Researcher: The target is immunity protein 61 of a polymorphic toxin system from Microbacteriaceae: MSTAGTRDEDTAALGVVQRVAALATVQSSDEEGLLVSLWDMEMRYTITANDGLFVVQSSDRGTAPWLEMAGEGLPVAARGLLLMLASRVRRNLGYPPIAKALDSAGMLPGVSLEPDVDGLRLRWSENGEPCSAWFPDSIQGRRSAAQFAQIAGRSLDELERSLTSSDGAPLFA

The starting minibinder is: MLFFEFEDMSLPELEEFAREIAFLLRDSFPGRFDIRVRVRRDGRTESLIIRYYRADDGRLRFRIRDD

Modeller: All structures here are computed, and every effect comes from comparing predicted interfaces, with nothing measured.

Researcher: Is changing the binder's R to E at position 51, with Y to W at position 53, likely to harm binding?

Modeller: Yes, it is predicted to be very harmful. In the starting design, strand 3 offers R51 for a salt bridge with target D60 and Y53 for packing against target E42. The variant cannot be placed reliably. Glutamate might repel D60, but the substitutions aren't separated. The starting design remains the baseline.

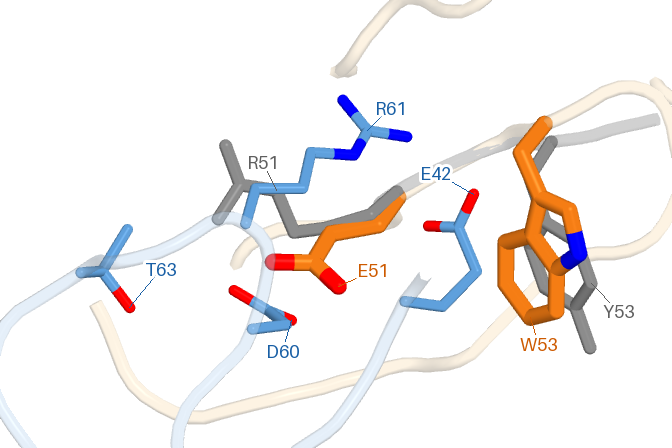
R to E at position 51 and Y to W at position 53, overlaid on the earlier pose, with old side chains gray, new ones orange and target E42, D60 and R61 blue. These views use one predicted model apiece and draw its polar contacts as dashes; the description keeps to bonds found in a majority of the models.

Researcher: Would R to T at position 63, with D to V at position 67, count as affinity-maturing?

Modeller: No, predicted affinity erodes. Binder R63, on strand 4, pairs with target E42 and D60 and rests against M43, while binder D67 has no stable contact. Losing those salt bridges may matter in this background, though there is no dependable pose to confirm it.

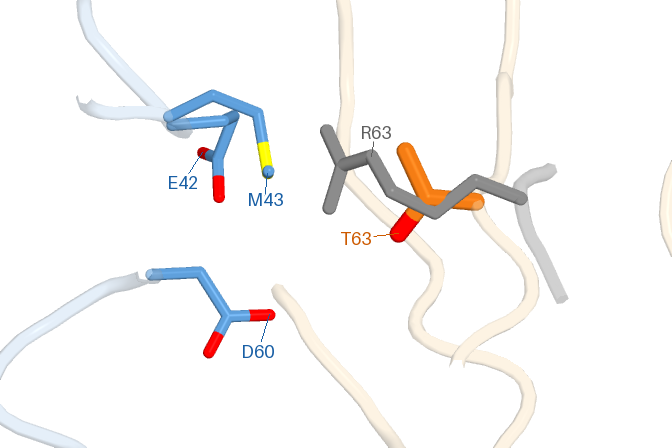
R to T at position 63, near target E42, M43 and D60.

Researcher: Is binding enhanced by M to A at position 9 and L to F at position 11?

Modeller: Yes, predicted binding is enhanced, and this becomes the baseline. Loop position 9 makes no lasting contact either way. On helix 1, L11 lies against target I139 and R143, and F11 also reaches Q140, suggesting that the larger ring covers this patch better. Binder P12 and V39 gain packing against target D103 and I139 respectively, while some backbone hydrogen bonds are lost or rearranged.

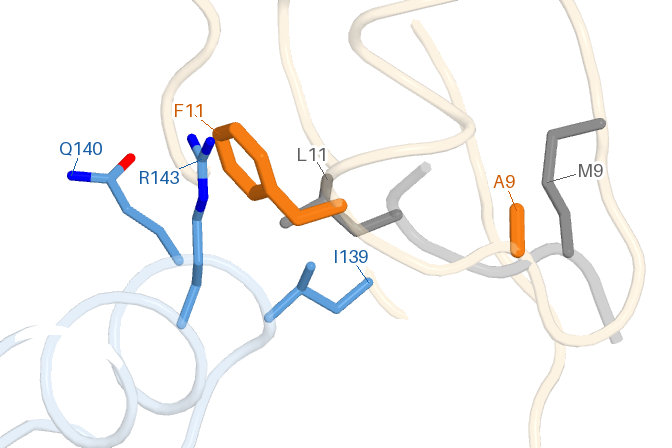
M to A at position 9 and L to F at position 11, with target I139, Q140 and R143.

Researcher: How does a variant with F to L at position 11, D to T at position 34 and V to F at position 39 fare?

Modeller: It fares worse in the prediction. Leucine gives up the contact with target Q140, consistent with the ring being useful. On strand 2, F39 loses valine's packing against target I139, which could also contribute. Position 34 has no persistent contact in either design.

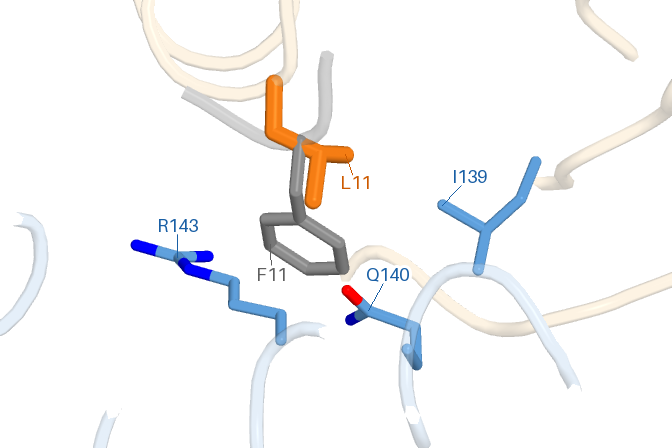
F to L at position 11, beside target I139, Q140 and R143.

Researcher: By your best estimate, do P to S at position 12 and R to H at position 65 strengthen, weaken or preserve binding?

Modeller: They preserve predicted binding, so the baseline stays. S12 only grazes target D103, where proline sits against it. On strand 4, H65 replaces arginine's salt bridge to target D60 with a hydrogen bond and still leans on target W66. Keeping both partners may be enough.

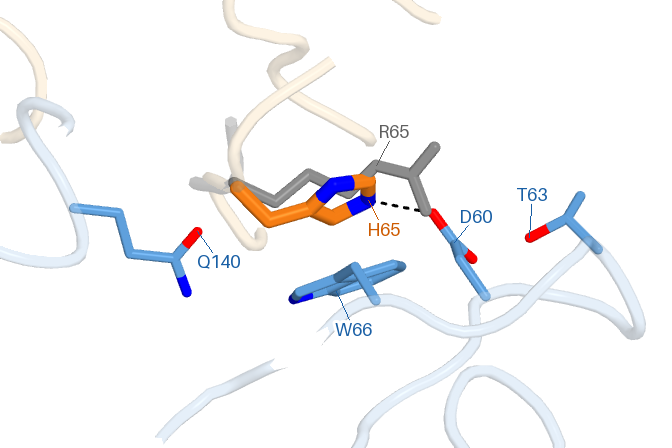
R to H at position 65, near target D60 and W66.

Researcher: After P to A at position 12, R to S at position 51 and D to L at position 66, does the binder attach better?

Modeller: No, it is expected to attach far less well, and no clear pose emerges. In the baseline, P12 touches target D103, R51 pairs with target D60, and D66 hydrogen-bonds to target S138 and Q140. Serine cannot form the salt bridge, and leucine's side chain cannot hydrogen-bond, so several losses may add up.

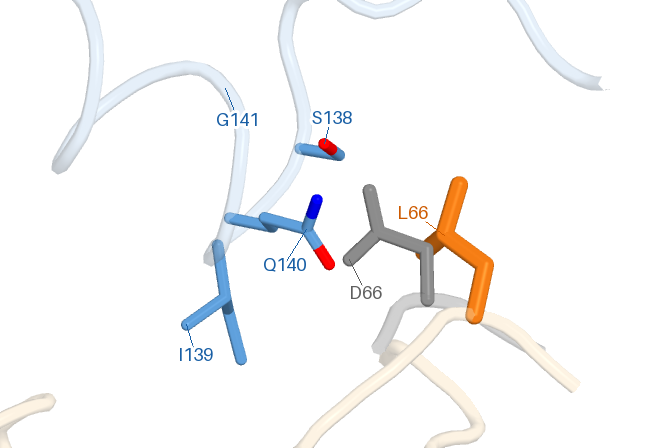
D to L at position 66, overlaid on the earlier pose near target S138 and Q140.

Researcher: Are R to E at position 61 and R to S at position 65 likely to hurt binding?

Modeller: Yes, they are predicted to hurt. Binder R61 sits near the like-charged target R91, and E61 turns that into a salt bridge, although binder R59 now approaches R91. S65 keeps contact with target W66 but loses the bridge to D60, and binder D66 loses some contact with target Q140. These costs may outweigh the new charge pair.

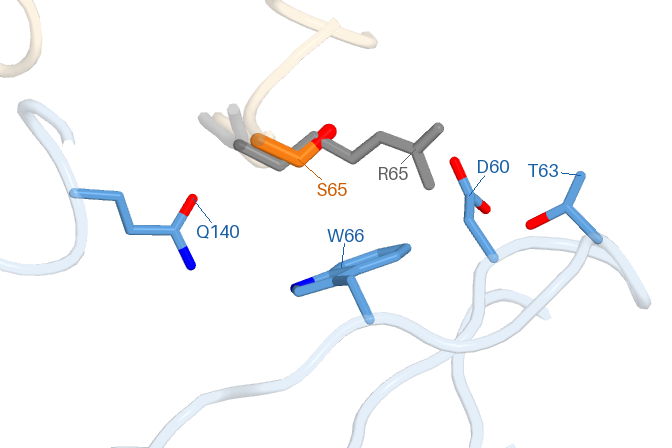
R to S at position 65, with target D60, W66 and Q140.

Researcher: Would V to A at position 39, L to I at position 48 and R to Y at position 65 mature affinity?

Modeller: No, modelled affinity drops sharply. Binder V39 and L48 both press against target I139 in the baseline, and R65 meets target D60 and W66. Reshaping that hydrophobic patch while removing a positive charge could disturb both sites, but the variant's placement is too uncertain to tell.

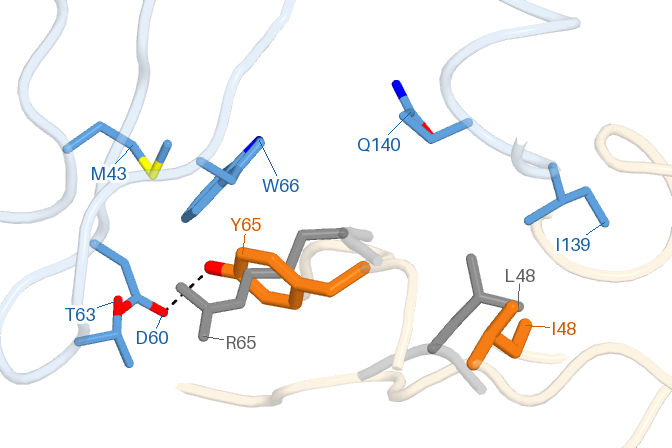
L to I at position 48 and R to Y at position 65, with target D60, W66 and I139.

Researcher: Is binding enhanced by L to F at position 48, Y to H at position 53 and R to K at position 63?

Modeller: No, predicted binding is greatly diminished, with no trustworthy pose. The original L48 contacts target I139, Y53 contacts target E42, and R63 engages target E42, M43 and D60. Lysine keeps the charge, so shape or hydrogen bonding may be the problem, at any of these positions.

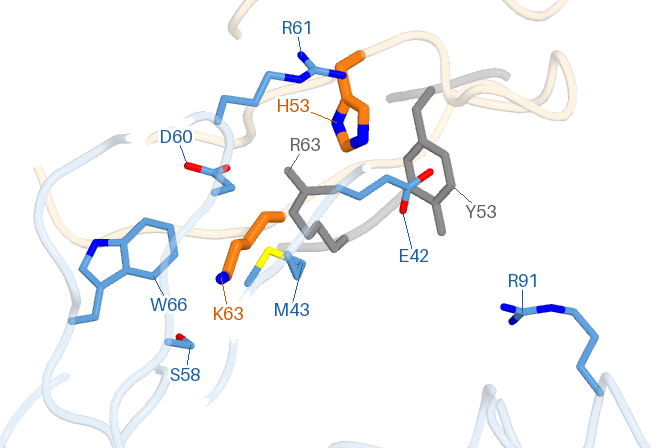
Y to H at position 53 and R to K at position 63, with target E42, M43 and D60.

Researcher: How does E to Q at position 46, with R to F at position 63, compare with the baseline?

Modeller: It is predicted to fare much worse. Binder E46, on strand 3, lies against target I139 and pairs with R142, while binder R63 pairs with target E42 and D60. Neutral replacements cannot keep these salt bridges, a plausible cost, though the new binding geometry is unresolved.

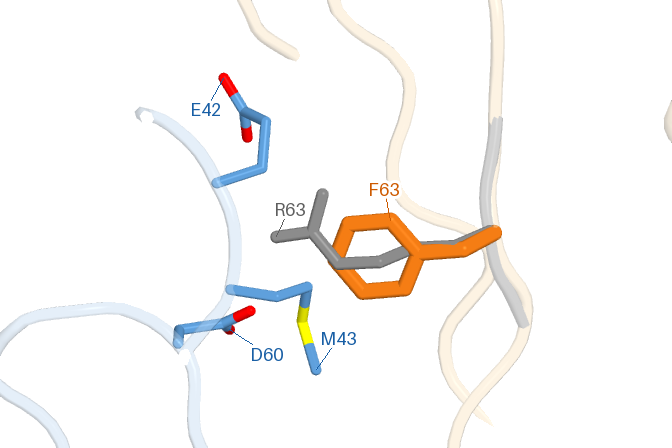
R to F at position 63, overlaid on the earlier pose near target E42, M43 and D60.

Researcher: What is your estimate for R to T at position 51 with Y to E at position 53: stronger, weaker or preserved binding?

Modeller: Far weaker, by this prediction, and without a settled pose. Threonine cannot replace the salt bridge to target D60, and glutamate puts a negative charge where tyrosine meets target E42. Both seem poorly suited to this acidic patch.

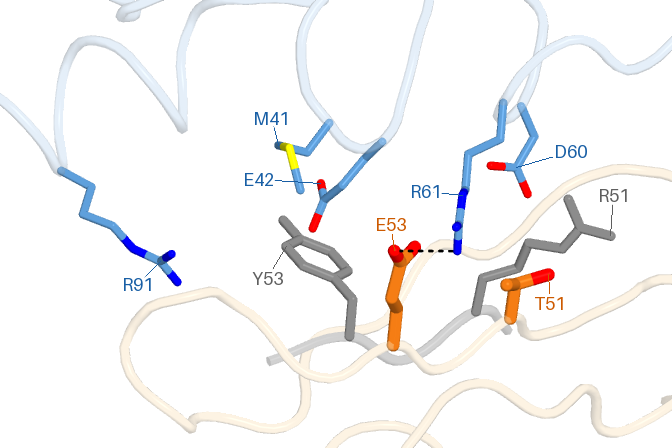
R to T at position 51 and Y to E at position 53, with target E42, D60 and R61.

Researcher: Does the binder attach better after E to T at position 46 and R to T at position 65?

Modeller: No, computed attachment is much poorer. Threonine is short and uncharged, so it cannot reproduce either E46's bridge to target R142 or R65's to target D60. That explanation is an inference, since the variant has no reliable placement.

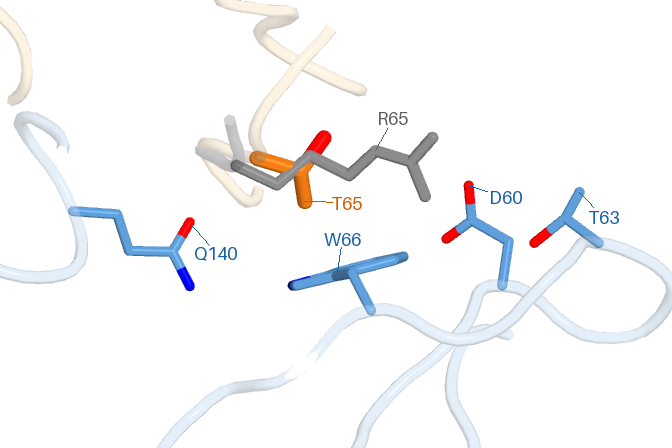
R to T at position 65, overlaid on the earlier pose near target D60 and W66.

Researcher: Is F to H at position 11, with R to K at position 63, likely to be harmful?

Modeller: Yes, the prediction is that it harms binding. H11 keeps phenylalanine's packing partners and even adds a hydrogen bond to target R143. K63 retains target M43 and D60 but loses E42. Either that loss or the more polar ring at position 11 could be responsible.

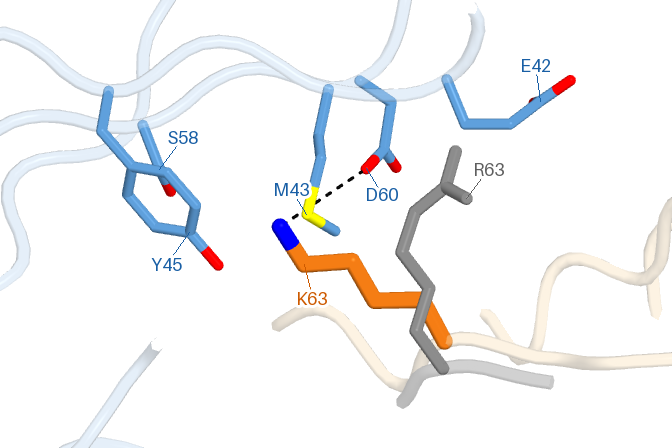
R to K at position 63, beside target E42, M43 and D60.

Researcher: Would L to A at position 24 and D to N at position 66 be affinity-maturing?

Modeller: Yes, predicted affinity matures, and both join the baseline. Position 24, on helix 1, has no regular target contact before or after. N66 trades aspartate's hydrogen bonds with target S138 and Q140 for packing against target W66. Binder E46 gains contact with target S138 and a hydrogen bond to the backbone of I139. Removing the charge may let this region settle differently, but neither substitution is isolated.

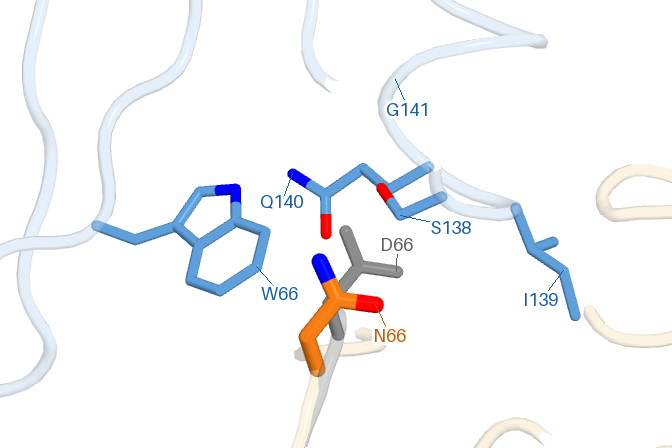
D to N at position 66, with target W66, S138 and Q140.

Researcher: Is binding enhanced by F to D at position 29 and R to T at position 63?

Modeller: Yes, modelled binding is enhanced, making this the baseline. Loop position 29 holds no steady contact either way. T63 stays against target M43 but gives up the bridges to E42 and D60, while binder R51 moves against target R61. These contacts don't explain the gain. The same threonine appears in an earlier losing variant, so its companions or background apparently matter.

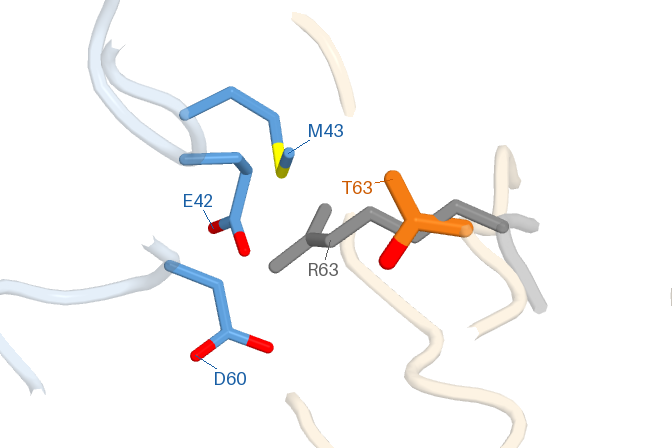
R to T at position 63, with target E42, M43 and D60.

Researcher: How does a variant with P to S at position 12, I to L at position 64 and D to V at position 67 fare?

Modeller: It is predicted to fare better and becomes the baseline. Where proline rests against target D103 and R143, serine hydrogen-bonds to D103. Position 64 still only brushes target Q140, and position 67 still lacks a stable contact. The hydrogen bond may help, but it cannot take sole credit, and serine doesn't form it in the earlier neutral variant.

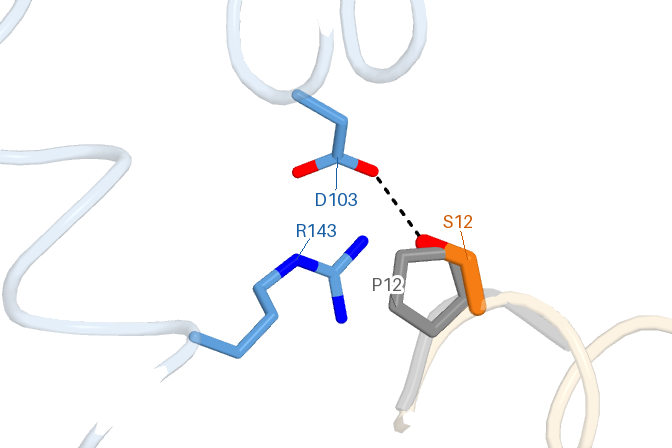
P to S at position 12, near target D103 and R143.

Researcher: Would you estimate that D to N at position 8 and D to P at position 56 strengthen, weaken or preserve binding?

Modeller: They weaken it, by this prediction. Both sit in loops: position 8 has no consistent contact, and proline loses only aspartate's faint touch on target M41. The contacts explain little, though proline might constrain its loop unfavorably.

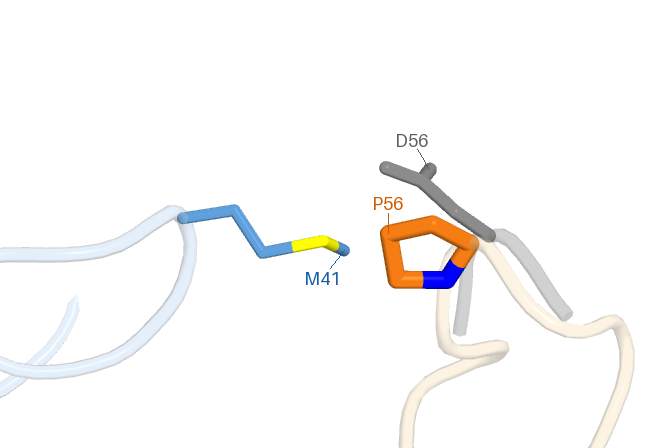
D to P at position 56, near target M41.

Researcher: After S to A at position 12, R to L at position 51 and Y to K at position 52, does the binder attach better?

Modeller: No, it is expected to attach far less well, and its pose is uncertain. Alanine lacks the hydroxyl that bonds to target D103, and leucine lacks the charge that pairs with target D60. Binder Y52 bonds to target R61 through its backbone, so lysine's effect is harder to infer.

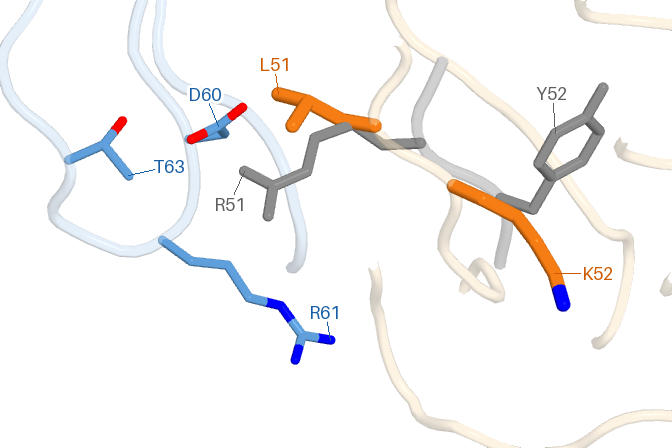
R to L at position 51 and Y to K at position 52, with target D60, R61 and T63.

Researcher: Which design is best overall?

Modeller: The one carrying A9, F11, S12, A24, D29, T63, L64, N66 and V67. It is predicted to bind far better than the start, with a confidently modelled interface: MLFFEFEDASFSELEEFAREIAFALRDSDPGRFDIRVRVRRDGRTESLIIRYYRADDGRLRFTLRNV

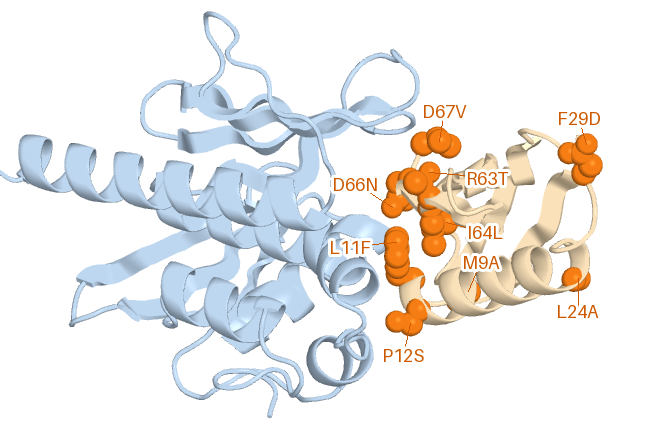
The final complex, with the target pale blue, the binder pale orange and side chains that differ from the start as orange spheres.

Researcher: What does this target want from a binder?

Modeller: The predictions favor hydrophobic packing around target I139, from binder F11, V39 and L48, with acidic E15 and E46 pairing with target R143 and R142. Small polar side chains suit positions 12 and 66: in the final model, S12 hydrogen-bonds to target D103, and N66 to target S138 and Q140.

At the target's acidic patch, they favor binder R51 against D60, and binder R32 and Y53 against E42. Binder position 65 does best reaching both target D60 and W66, as arginine or histidine can. Position 63 can do without its charge in the later background, where threonine lies against target M43.

The predictions argue against replacing binder R51, Y53, E46 or L48, since every variant doing so falls far behind, and against short side chains at position 65. All substitutions come in combinations, so these preferences are inferred from patterns across variants.